Substitutions in an antibody Fv against a DUF7302 family protein

The target was a DUF7302 family protein from Alcaligenaceae, possibly a single domain of it: MQIKTLWGFEDDSRKLGTDESRVRAGVTFTDVDPKYGHELISKGLAEEVKEAPKAAPKTTKPAAPTETK

The starting Fv, numbered sequentially along each chain, was: VH: QVQLKESGPGLVAPSQSLSITCTVSGFSLKDAIISWIRQPPGKGLEWLGVIDINGDTHYNSAFLSRLSISKDNSKSQVFLKMNSLQTDDTAIYYCVRLDKLALDVWGAGTTVTVSS VL: DVLMTQTPLSLPVSLGDQASISCRSSQSLLTGSGDNRLEWYLQKPGQSPQLLIYKGSNRFSGVPDRFSGSGSGTDFTLKINRVEAEDLGLYYCFQILDHIGTFGGGTKLEIK

Co-folded model of the target and the binder:
Amino acid sequence: MQIKTLWGFEDDSRKLGTDESRVRAGVTFTDVDPKYGHELISKGLAEEVKEAPKAAPKTTKPAAPTETK
Amino acid sequence: QVQLKESGPGLVAPSQSLSITCTVSGFSLKDAIISWIRQPPGKGLEWLGVIDINGDTHYNSAFLSRLSISKDNSKSQVFLKMNSLQTDDTAIYYCVRLDKLALDVWGAGTTVTVSS
Amino acid sequence: DVLMTQTPLSLPVSLGDQASISCRSSQSLLTGSGDNRLEWYLQKPGQSPQLLIYKGSNRFSGVPDRFSGSGSGTDFTLKINRVEAEDLGLYYCFQILDHIGTFGGGTKLEIK
């Protein structure tokens, strides 16, 4: 899963794939283990970042409303 | 039991500096995020700034030039310093825990009066 | 900074009435995970503020079910279904989406 950190914290388990335990606020990490990612989210230290929808709705049956992103 | 307690000078002269100490108990400061908030008499809440688990700080832009937040995890203390006080800095000052993106535990506040 | 516009400034009610308080933000508070990063706080006379609602609509522990939050993105509402005397005080909406918090201007709930 993909997450964005909300606050600085120590990643003592090194599960974010960096060489240091110090994590800064506002950083996006990709390919995070879902169990660990949801743990950080439950603590309020990160939020999930959803990738843009693949096969955006604008290419098939239009509905009202149509999303632009 | 989770508690935060502010201790400040009470009365301060204009142009002087304010120093307030927040002492926390019932939780580990090294794992916590602490925000400072004030309330001028008869007015609303004003967010001042925050210090995160790593000690990184973020400030309300209106106070950025004169506000400093720091902490000492070993003493369970968070510090607020504000320079160049004016009479409109008179307020109740709160330290507050931010947990899971909510201000869940508030101190009782300490009143600071800025007067000649 | 995210501006938080709260209306009305004063809301006089009779006990048992429904009360409704509005909060608008200058930017969307809806996150990529689908959560709205909007909280509501109550400050009773002579007390520190206390958390009522988090993530736009979730009641905090111990908050009566007559309180409800609704809305999404930039427009949020706090409702009190049947106002009781202990509900009187100052209400604030709050956000801290990008490390910088802002409060709404406040709403005083008072008896007519």

All structures and binding effects here were predicted by computer, and none was measured.

The binder was first changed by heavy D52->V/N54->K/L101->V. What followed for predicted binding was a large impairment. In the starting design, our initial template, heavy D52 and N54 in CDR-H2 hydrogen-bonded to the target's backbone, D52 at G8 and N54 at F9 and V23, while heavy L101 lay against target L6. The variant had no reliable pose. Valine offers no side-chain hydrogen bond, and lysine would bring positive charge near target R22, so either may have hurt.

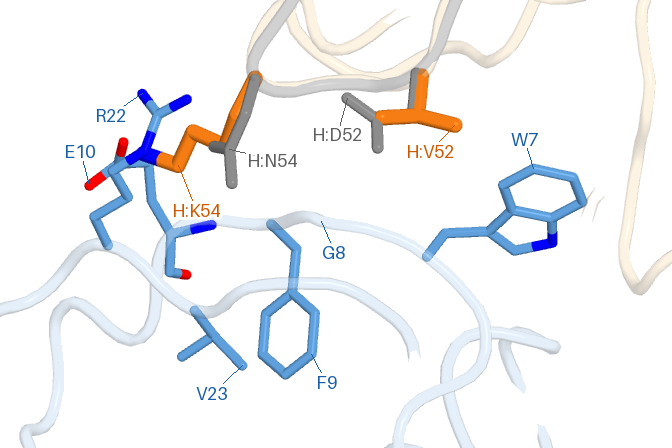
Heavy N54->K/D52->V (old side chains gray, new orange, target blue), laid onto the template's pose near target W7, G8, F9 and R22. Throughout, dashed lines are the polar contacts of just the one model drawn; a bond that most other predictions lack is treated as absent in the text.

Scoring heavy D52->N with light S33->A/R37->N suggested much poorer binding. Light R37 had formed a salt bridge with target E47, whereas light S33 only grazed target E48. No dependable pose emerged, but asparagine would remove the charges at both heavy 52 and light 37, plausibly weakening polar contacts on each chain.

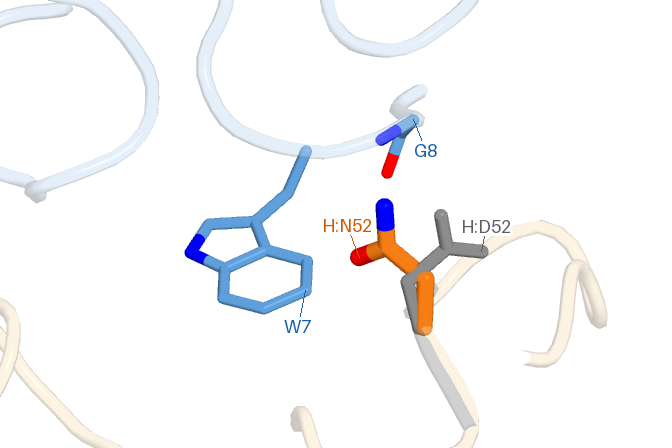
Heavy D52->N, laid onto the template's pose beside target W7 and G8.

Predicted affinity after heavy D56->N/K100->T with light S33->Q stood below that of the template. Heavy D56 had paired with target R22, and heavy K100 had rested on K43 in a target helix. The new pose was uncertain, so we can only infer that a neutral amide and a short threonine were poor stand-ins.

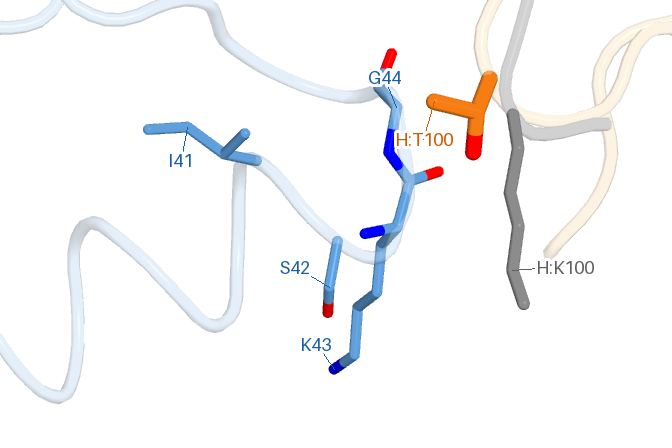
Heavy K100->T, laid onto the template's pose near target S42, K43 and G44.

The next variant carried heavy K100->Y with light G32->R/I96->V, and predicted binding was impaired. Light I96 had been among the side chains surrounding target W7, and light G32 had skimmed target E48 and K50. A smaller valine might cover W7 less well, and a rigid tyrosine might not lie along target K43 as lysine did, but there was no trustworthy pose to check.

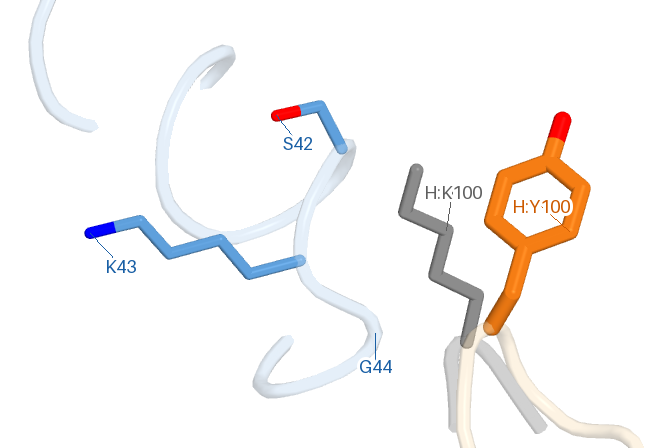
Heavy K100->Y, laid onto the template's pose near target S42, K43 and G44.

Scoring heavy G55->A/H58->Y with light H99->Q suggested better binding. Heavy H58 had hardly reached target W7, while tyrosine packed against it. Light Q99 kept the histidine's hydrogen bond to the backbone of target L6 and its contacts with W7 and A25. Heavy 55 made no lasting contact either way. Added aromatic packing is the likeliest explanation, though it was not isolated. This variant became the template.

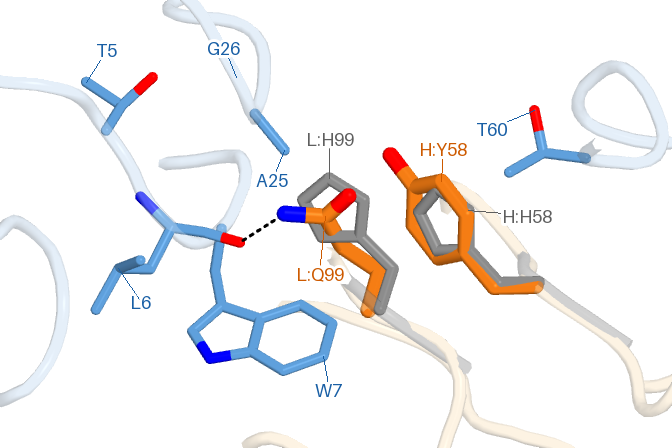
Light H99->Q and heavy H58->Y near target L6, W7 and A25, with the old binder laid onto the new pose.

Modelled affinity after heavy D56->P with light G32->P/I100->M stood far below the template's, and the binder could not be placed with confidence. Light I100 had made no consistent contact, but heavy D56 had supplied the salt bridge to target R22. Proline removes that charge and restricts the backbone, so the prolines may also have distorted CDR-H2 and CDR-L1.

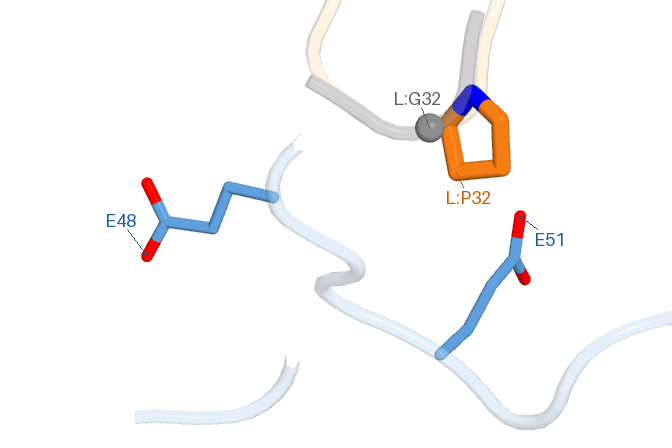
Light G32->P, laid onto the template's pose near target E48 and E51.

The binder was then changed by heavy D56->M/L98->Y/K100->T, and predicted binding fell sharply. Methionine traded the salt bridge for glancing contact with target R22 and R24, and threonine only brushed target K43 and G44. Tyrosine still lay against target W7, but heavy D52 lost its packing on target G8, as did heavy L101 on target L6. The interface appears to have loosened beyond the substituted sites.

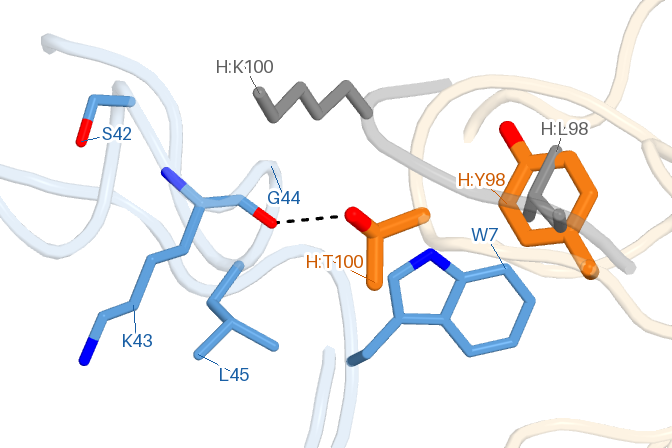
Heavy K100->T/L98->Y with target W7, K43 and G44.

Scoring heavy N54->I alone suggested much better binding. Asparagine's hydrogen bonds to the backbone of target F9 and V23 were gone. Isoleucine kept the packing on target G8, F9 and R22, extended it to E10 and R24, and hydrogen-bonded to R22 through its own backbone. Nearby, heavy D56 gained a salt bridge with target R24. Charged residues have nonpolar stems, and these, together with F9, apparently made a good seat for a branched hydrophobic side chain. The substitution joined the template.

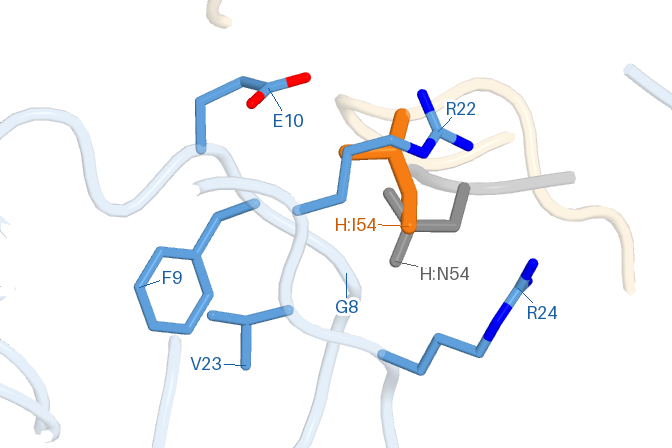
Heavy N54->I among target G8, F9, E10, R22 and R24.

Predicted affinity after light S33->H stood about level with the template's. Serine had by now been hydrogen-bonding to the backbone of target E48. Histidine both hydrogen-bonded to E48 and packed against it, and light D98 gained a salt bridge with target K4. These extra contacts do not explain the flat result. The template kept serine.

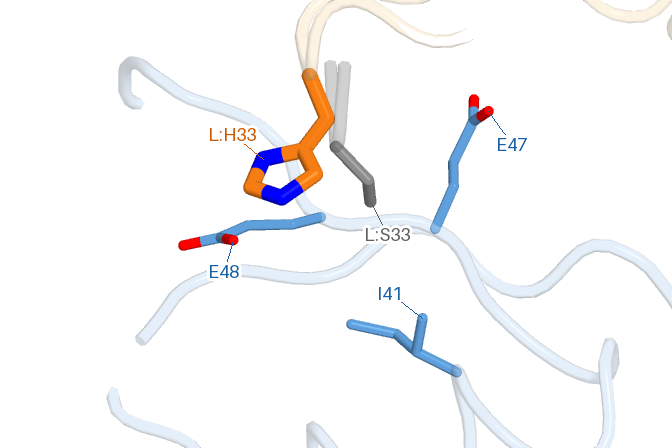
Light S33->H beside target E47 and E48.

The next variant brought in heavy A102->K with light G32->I/I100->Q, and predicted binding was enhanced. Where light G32 had only skirted the target, isoleucine packed against target E47 and V49, at the end of a strand. Neither heavy 102 nor light 100 held a contact before or after. That points to the new nonpolar surface at light 32, although indirect help from the others cannot be excluded. All three were carried forward.

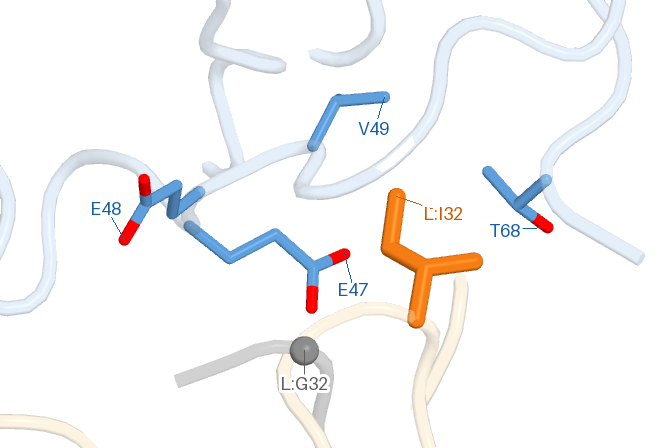
Light G32->I with target E47, E48 and V49.

Scoring heavy D52->S/D56->S/L101->Y suggested much poorer binding. In the template, heavy D52 gripped the backbone of target G8, heavy D56 paired with target R22 and R24, and heavy L101 touched target L6 and G44. No reliable pose was found. Serine is short and uncharged, so it probably could not replace either aspartate, and tyrosine may have been too bulky for the leucine's place.

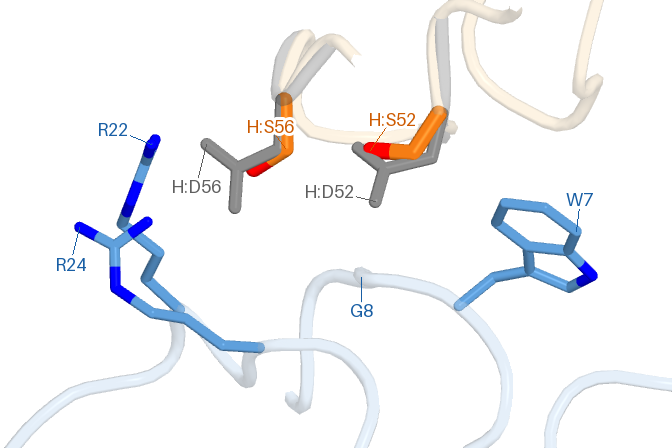
Heavy D52->S/D56->S, laid onto the template's pose near target W7, G8, R22 and R24.

Computed affinity after heavy D52->I with light T31->R/I32->N stood far below the template's. Heavy I52 still packed against target W7 and G8 but lacked the hydrogen bond to G8, and heavy I53 lost touch with target L45. Light N32 gave up the isoleucine's snug contact with target E47 and V49. Light R31 turned a hydrogen bond to target E47 into a salt bridge, which evidently did not make up for the losses.

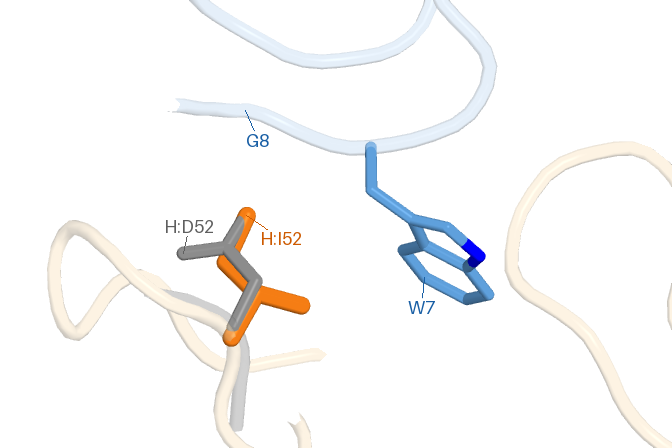
Heavy D52->I beside target W7 and G8, with the old binder laid onto the new pose.

With heavy D52->N/I53->L/L98->I, predicted binding was again greatly impaired. Asparagine kept only the packing on target G8, leucine held target F9 but not L45, and isoleucine stayed on target W7. The pose shifted, taking heavy Y58 off target W7, heavy K100 off target K43 and heavy L101 off target G44. Conservative as these substitutions look, exact shape and charge seem to matter here.

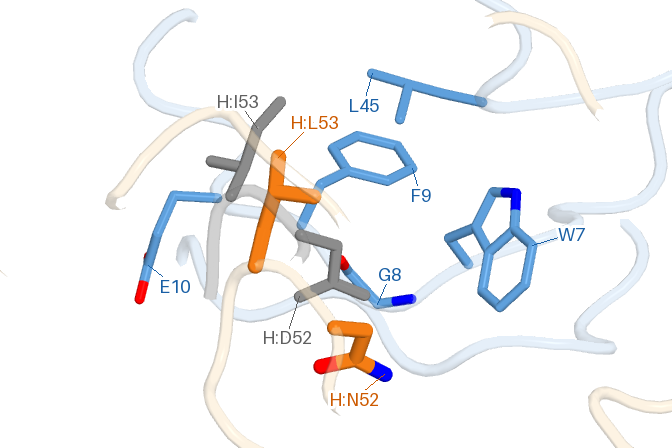
Heavy I53->L/D52->N with target W7, G8, F9 and L45.

Scoring heavy I33->V/V50->I/L98->D suggested much poorer binding. All three original side chains had lined the site for target W7. Heavy V33 and I50 still did, but D98 scarcely met it. Placing a charge in this hydrophobic lining is the likeliest cost, though the other two may have altered the fit.

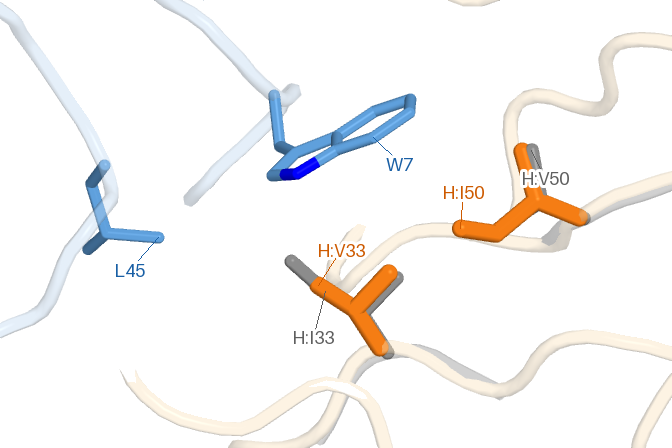
Heavy I33->V/V50->I with target W7 and L45.

Predicted affinity after heavy I54->Q with light I32->A/R37->A stood far below the template's. Glutamine made hydrogen bonds to target F9, E10 and R22 but no longer packed on E10 or R24. Light A32 reached only target V49, and light A37 dropped what had become a faint contact with target L6. Heavy K100 and light S33 gained backbone hydrogen bonds with the target, and K100 also met target G44, while heavy I53 and L101 lost target L45 and G44, respectively. Added hydrogen bonds apparently could not replace the isoleucines' packing.

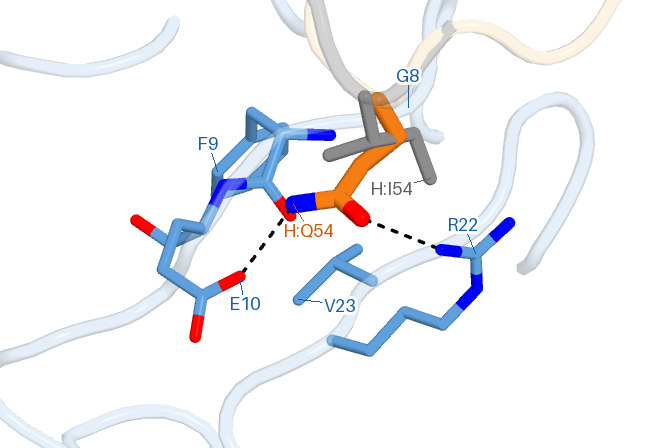
Heavy I54->Q near target F9, E10 and R22, with the old binder laid onto the new pose.

The best design overall therefore combined heavy N54->I/G55->A/H58->Y/A102->K with light G32->I/H99->Q/I100->Q. It had a confidently modelled interface and was predicted to bind far better than the start.

Its sequence was: VH: QVQLKESGPGLVAPSQSLSITCTVSGFSLKDAIISWIRQPPGKGLEWLGVIDIIADTYYNSAFLSRLSISKDNSKSQVFLKMNSLQTDDTAIYYCVRLDKLKLDVWGAGTTVTVSS VL: DVLMTQTPLSLPVSLGDQASISCRSSQSLLTISGDNRLEWYLQKPGQSPQLLIYKGSNRFSGVPDRFSGSGSGTDFTLKINRVEAEDLGLYYCFQILDQQGTFGGGTKLEIK

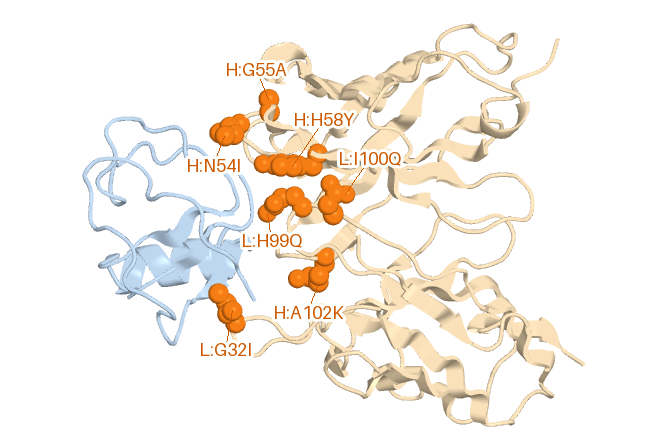
The final complex, with the target pale blue, the binder pale orange and side chains that differ from the start as orange spheres.

So what does this target want? The predictions favor a largely hydrophobic enclosure for target W7, built from heavy I33, V50, Y58 and L98 and light I96, with light Q99 and heavy D52 hydrogen-bonding to the target backbone on either side. They favor isoleucine at heavy 54, the one gain traced to a single substitution, and an acid at heavy 56 facing target R22 and R24. Around the edges they favor heavy I53 on target F9 and L45, heavy K100 on target K43, heavy L101 on target L6 and G44, and light I32 on target E47 and V49.

The predictions argue against replacing either CDR-H2 aspartate, putting a charge at heavy 98, shortening heavy K100, or exchanging the isoleucines at heavy 54 and light 32 for polar residues. Each of those warnings comes from combined substitutions, so individual blame remains an inference. Overall, the predicted gains came with added nonpolar packing while the key aspartates stayed in place.